# A nanobody against a Helicobacter bizzozeronii SPOR domain-containing protein

The nanobody covers a surface built from two helices, with neighbouring strands and loops, on a SPOR domain-containing protein from Helicobacter bizzozeronii. All structures and binding outcomes here are computed, and none comes from an experiment.

Target sequence: VPTPIPQNPAPKALSAPSIPKGFYLQVGVFSKTPNPHFLEQIKQYPHQVQEINGQKRYLIGPYANREQADAQIAPITEHIGKPVHVEIK

Starting nanobody: QVQLQESGGGLVQAGGSLRLSCAASGTIVSINSMGWYRQAPGKQREWVAGIYLSGSTRYADFVKGRFTISRDNAKNTVFLQMNSLKPEDTAVYYCNRLPLGNYDYDDPWGKGTQVTVSS

Residues are numbered sequentially along each chain, not by an antibody scheme. Mutations are always in the nanobody. Each variant is built on and compared with the current lead, the best design so far, which at first is the starting nanobody.

## Leu98 to Val and Asn102 to Leu

Does this pair of CDR3 mutations damage binding?

Prediction: It does; binding suffers, and the pair is dropped. Val98 rests against target His37 as leucine does. Leu102 trades a glancing touch on target Phe30 for contact with Val27, and binder Leu100 gains contact with target His79. These contacts do not explain the decline.

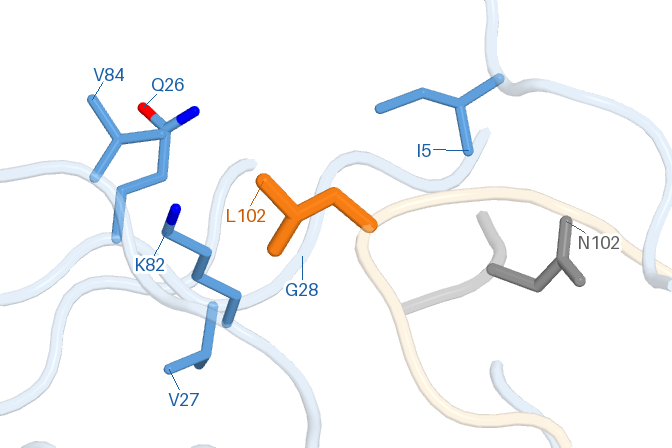
Asn102 to Leu near target Val27, Gly28 and Val84, with the old side chain gray, the new one orange and target residues blue. Only one of the repeated predictions is pictured each time, with dashes for its possible hydrogen bonds; only those that persist from model to model count as bonds in the text.

## Tyr52 to Asp and Asp104 to Tyr

Is binding gained or reduced with these mutations?

Prediction: Greatly reduced, with no reliable placement on the target. In the current lead, CDR2's Tyr52 hydrogen-bonds to target His37 and lies against Glu78 and His79, while CDR3's Asp104 hydrogen-bonds to target Ser31. Either change could be responsible, and neither is kept.

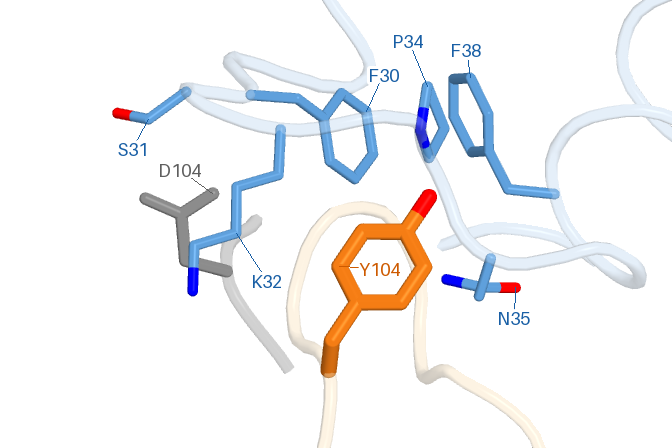
Asp104 to Tyr near target Phe30, Ser31 and Lys32.

## Arg58 to Ser and Asp104 to Gln

What do these mutations do to binding?

Prediction: They weaken it, so the current lead stays. CDR2's Arg58 hydrogen-bonds to target Gln41 and His79, whereas the short serine only grazes Gln41. Gln104 lies against target Phe30 but lacks aspartate's bonds to Ser31. Both losses may contribute.

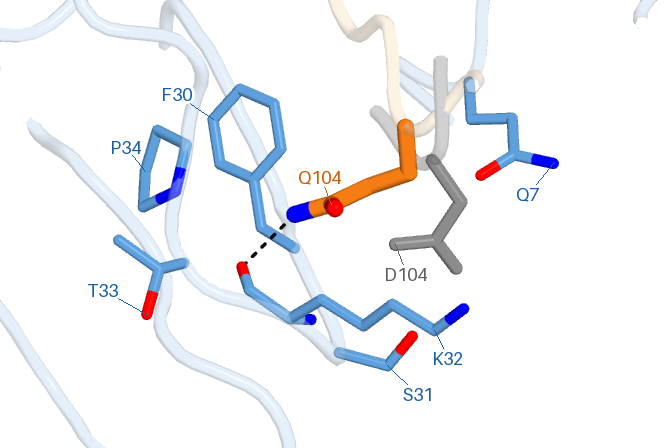
Asp104 to Gln near target Phe30, Ser31 and Lys32.

## Gly101 to Arg and Tyr103 to Thr

What is the expected effect of this CDR3 pair?

Prediction: It enhances binding, and the variant becomes the current lead. Arg101 gives up glycine's backbone bond to target Ile80, and Thr103 only brushes target Val29 and Phe30. Between them, however, binder Asn102 now hydrogen-bonds to the backbone of target Val27 and Val29 and rests on Phe38. The pair probably helps by reshaping the loop.

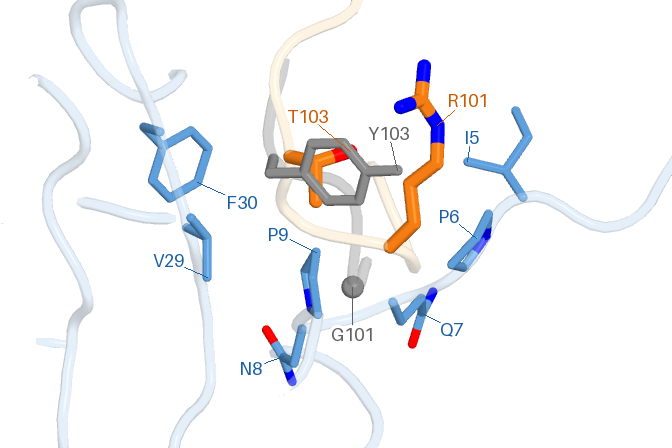
Gly101 to Arg and Tyr103 to Thr near target Gln7, Val29 and Phe30.

## Tyr52 to Arg and Ser54 to Ile

Would this CDR2 variant be preferred over the current lead?

Prediction: No, the current lead binds far better. Arg52 forms a salt bridge with target Glu78 but loses tyrosine's bond to His37. Ile54 loses serine's bonds to Glu78, and binder Ser56 lets go of target Glu78 and His79. An attractive charge pair apparently cannot replace this network.

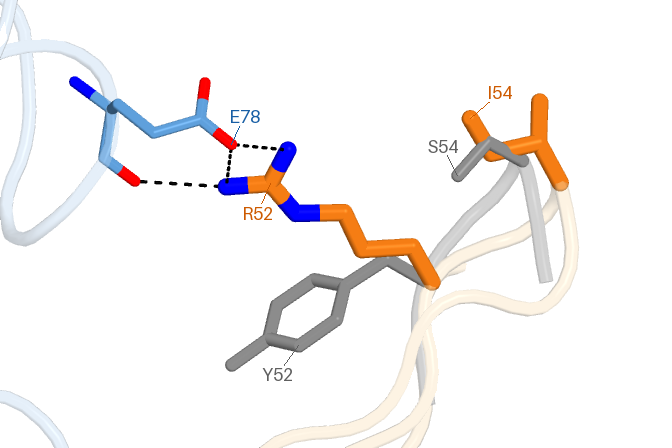
Tyr52 to Arg and Ser54 to Ile beside target Glu78.

## Arg58 to Asn and Thr103 to Ile

What do these mutations do to the strength of the complex?

Prediction: They weaken it and are set aside. Asn58 keeps a hydrogen bond to target Gln41 but no longer reaches His79, and Ile103 meets target Gln7. Binder Ser54 and Ser56 also lose bonds, to target Glu78 and His79 respectively, suggesting a looser grip by CDR2.

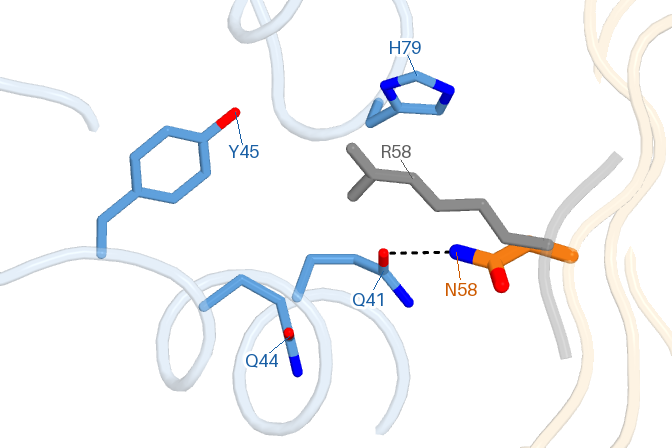
Arg58 to Asn near target Gln41, Gln44 and His79.

## Arg58 to Phe

Does this mutation harm binding?

Prediction: It does, severely; no dependable pose emerges, and arginine stays. Phenylalanine offers bulk, but its ring cannot donate arginine's hydrogen bonds to target Gln41 and His79. As the only change, it shows that position 58 matters, probably for polar reach.

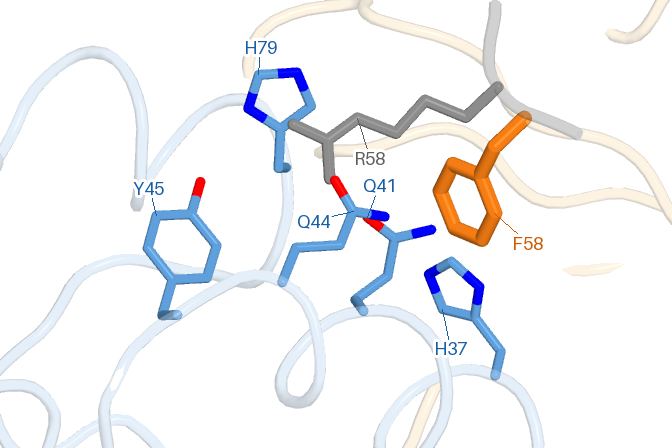
Arg58 to Phe near target His37, Gln41 and His79.

## Ser54 to Ile

Is binding gained or reduced with this mutation alone?

Prediction: Reduced, so serine remains. Ser54 hydrogen-bonds to target Glu78 through both side chain and backbone, while isoleucine merely leans against it. A hydroxyl is likely a better partner for a carboxylate than a hydrocarbon is.

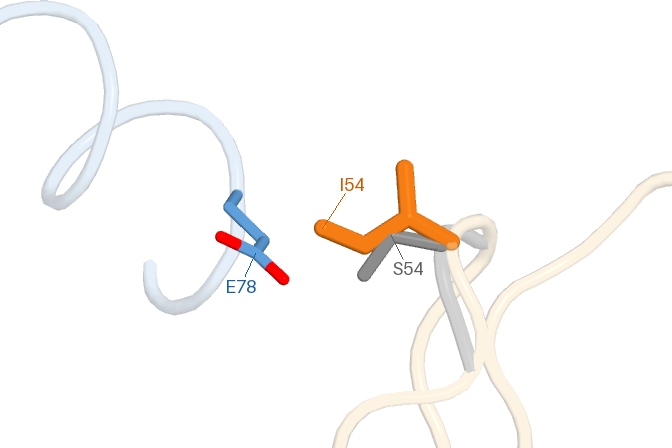
Ser54 to Ile beside target Glu78.

## Tyr52 to Asn and Ser56 to Ala

What does this CDR2 pair do to binding?

Prediction: It weakens binding sharply and is discarded. Neither smaller residue holds a lasting contact, so the bonds from Tyr52 to target His37 and from Ser56 to target Glu78 and His79 disappear. The nanobody shifts, and its Ser54 loses Glu78 too, suggesting that these CDR2 contacts support one another.

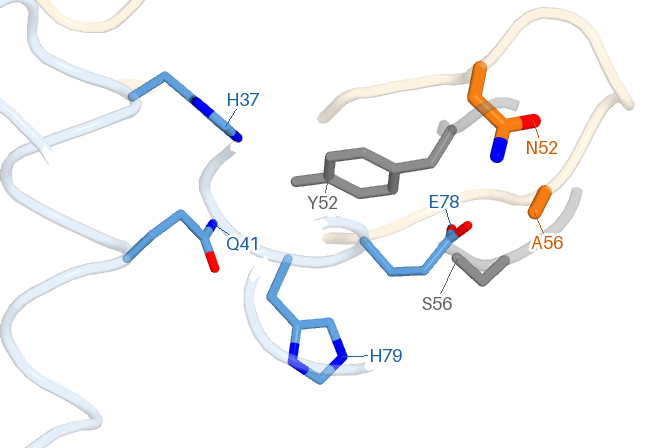
Tyr52 to Asn and Ser56 to Ala near target His37, Glu78 and His79.

## Arg101 to Ser and Asp104 to Asn

What effect is expected from these mutations?

Prediction: Essentially none, and the current lead stays. Arg101 has no stable contact to lose, and serine only skims the target. Asn104 retains aspartate's bonds to the backbone of target Ser31 and Lys32, though not to the Ser31 side chain, so shape may matter more than charge here. Binder Asn102 loses its bonds to target Val27 and Ile80 without evident net cost.

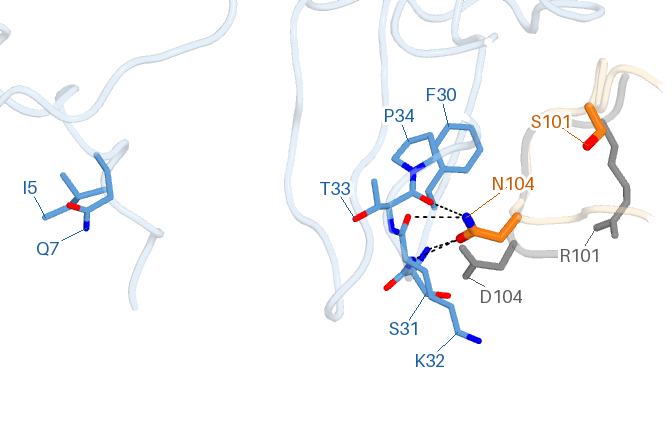
Asp104 to Asn and Arg101 to Ser near target Gln7, Phe30, Ser31 and Lys32.

## Arg101 to Thr and Asn102 to Ile

Would this variant be preferred for engaging the target?

Prediction: No; it binds about as well as the current lead, which is retained. Thr101 meets target Pro6. Ile102 cannot make asparagine's side-chain bonds to target Val27 and Ile80, but it nestles against Val27 and preserves the backbone bond to Val29. Nonpolar contact may offset the lost bonds.

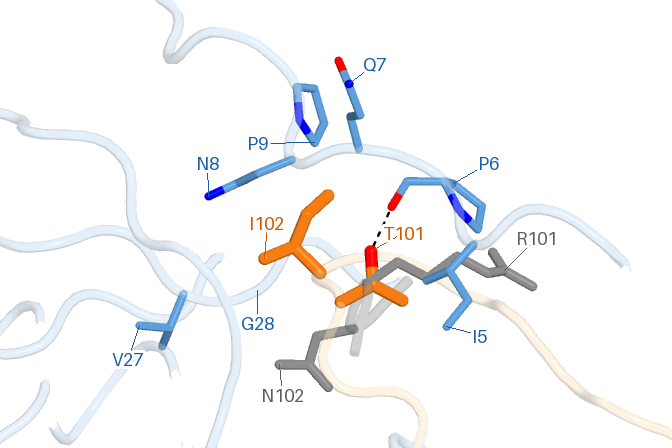
Asn102 to Ile and Arg101 to Thr near target Pro6, Val27 and Gly28.

## Leu53 to Met and Leu100 to Glu

What do these mutations do to the strength of the complex?

Prediction: They strengthen it, and both enter the current lead. In CDR2, Met53 grazes target Glu78 just as leucine does. In CDR3, Glu100 replaces a faint touch with a backbone-to-backbone hydrogen bond to target Lys82, though no salt bridge appears. That bond is a plausible cause, but neither mutation is tested alone.

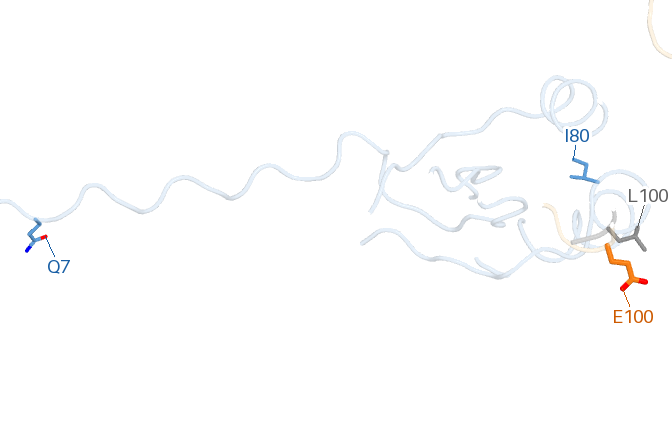
Leu100 to Glu near target Gln7 and Ile80.

## Tyr52 to Trp and Asn102 to Leu

Does this pair impair binding?

Prediction: It does, heavily; the variant finds no convincing pose and is dropped. Tryptophan is bulkier than tyrosine and lacks its hydroxyl, so it may fit poorly among target His37, Glu78 and His79. Leucine lacks the amide that bonds to target Val27 and Ile80, although losing it is tolerated in the Ile102 variant.

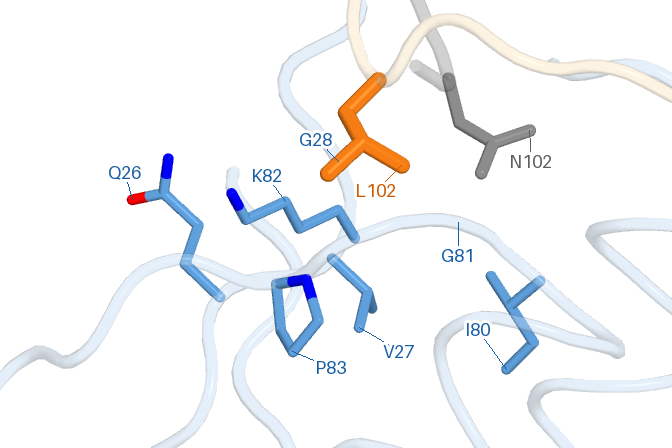
Asn102 to Leu near target Val27, Ile80 and Lys82.

## Thr103 to Arg

Is binding gained or reduced with this CDR3 mutation?

Prediction: Reduced, so threonine stays. Both residues make only light contact with target Val29 and Phe30. Elsewhere, framework Tyr37 gains a bond to target Asn35, while binder Ser54 loses its backbone bond to target Glu78. The local contacts offer no clear explanation.

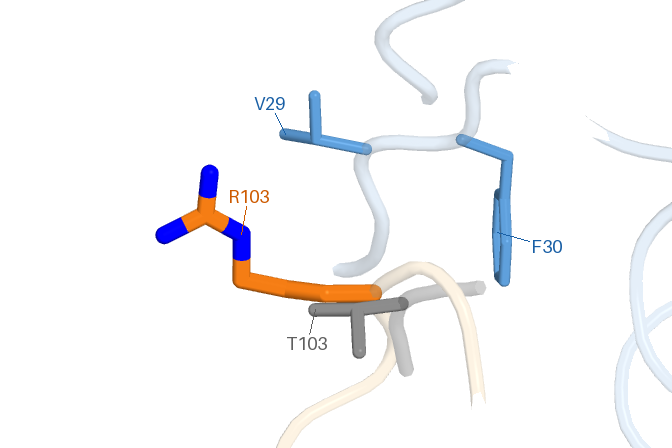
Thr103 to Arg beside target Val29 and Phe30.

## Tyr52 to Trp and Arg58 to Met

What do these CDR2 mutations do to binding?

Prediction: They weaken it greatly, leaving no trustworthy pose, and neither is kept. Both original residues touch target His79, with Tyr52 also bonding to target His37 and Arg58 to Gln41. Methionine has much of arginine's length without its hydrogen-bond donors, but its effect cannot be separated from tryptophan's.

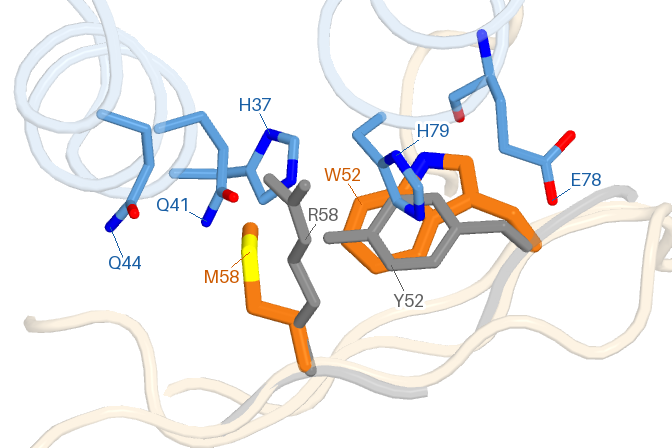
Tyr52 to Trp and Arg58 to Met near target His37, Gln41, Glu78 and His79.

## Ser54 to Glu and Gly55 to Ser

What is the expected effect of these neighbouring CDR2 mutations?

Prediction: They diminish binding greatly and are discarded. Glu54 replaces serine's hydrogen bonds with a negative charge close to target Glu78, and Ser55 loses glycine's faint contact there. Repulsion is a likely cause, though losing glycine's flexibility could also strain the turn.

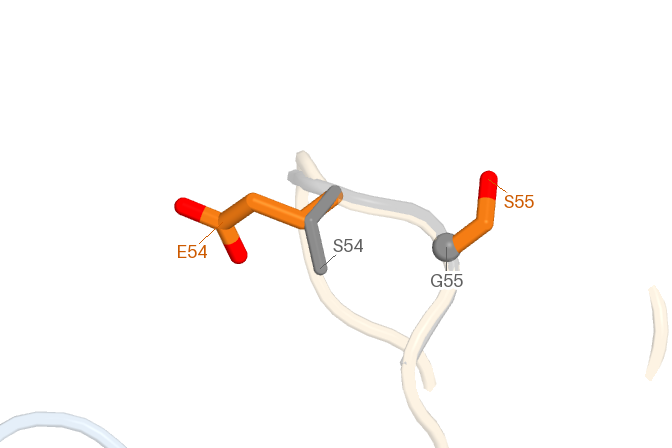
Ser54 to Glu and Gly55 to Ser, with no target residue close enough to be drawn.

## Ser33 to Arg

Would this CDR1 variant be preferred over the current lead?

Prediction: Yes, it binds better and becomes the current lead. Serine has no lasting target contact, whereas arginine reaches the backbone of target Glu78 and Ile80 and hydrogen-bonds to both. Exposed carbonyls at a helix end are natural partners for its positive tip. Binder Arg101 also comes against target Lys82, a meeting of like charges that does not cancel the gain.

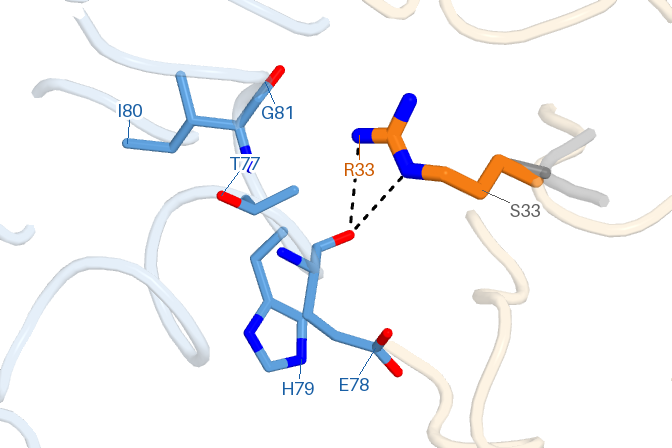
Ser33 to Arg near target Glu78, His79 and Ile80.

## Arg33 to Glu and Asp104 to Val

What do these mutations do to the strength of the complex?

Prediction: They weaken it drastically, with no credible pose, and the current lead stands. Glutamate cannot donate arginine's bonds to the backbone of target Glu78 and Ile80. Valine has no polar group to match aspartate's bonds to target Ser31 and Lys32. Either loss could contribute.

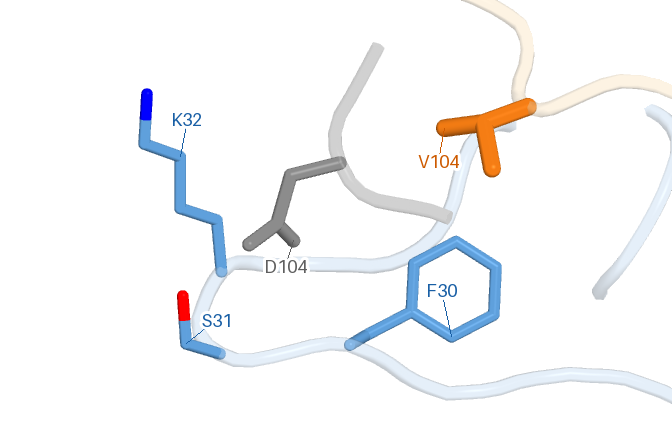
Asp104 to Val near target Phe30, Ser31 and Lys32.

## The final design

The best design carries Ser33 to Arg, Leu53 to Met, Leu100 to Glu, Gly101 to Arg and Tyr103 to Thr. It is predicted to bind far better than the starting nanobody, with a confidently modelled interface.

Final sequence: QVQLQESGGGLVQAGGSLRLSCAASGTIVSINRMGWYRQAPGKQREWVAGIYMSGSTRYADFVKGRFTISRDNAKNTVFLQMNSLKPEDTAVYYCNRLPERNTDYDDPWGKGTQVTVSS

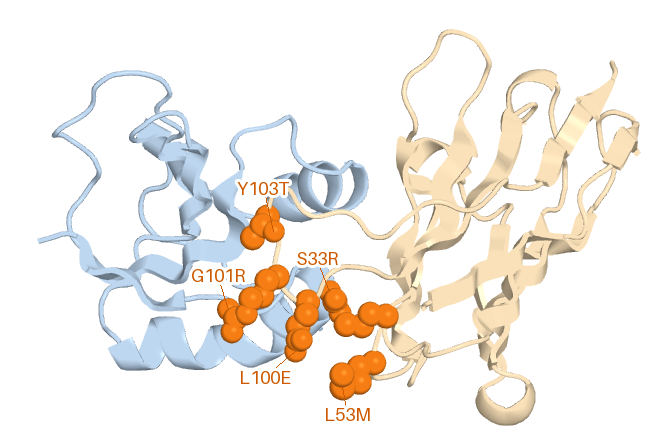
The final complex, with the target pale blue, the binder pale orange and side chains that differ from the start as orange spheres.

## What this target wants from a binder

The predictions favor hydrogen-bond donors around the target helix bearing Glu78, His79 and Ile80. On the binder, that means long, polar arginines at 33 and 58, small hydroxyls at 54 and 56, and tyrosine at 52. Every variant lacking Tyr52 is predicted to bind far worse, though each carries a second mutation. Binder Tyr37, Trp47 and Leu98 add nonpolar contact around target Pro36 and His37.

In CDR3, the predictions favor pairing with the target's backbone: Glu100 with target Lys82, position 102 with target Val29, and a short polar residue at 104 with target Ser31 and Lys32. Variants with Ile102 or Asn104 hold level, and position 101 accepts several side chains.

The models argue against a hydrophobic or acidic residue at binder position 54, a short or nonpolar one at 58, and arginine at 103. Leu102, Glu33 and Tyr, Gln or Val at 104 also look unpromising, though they appear only in paired mutations.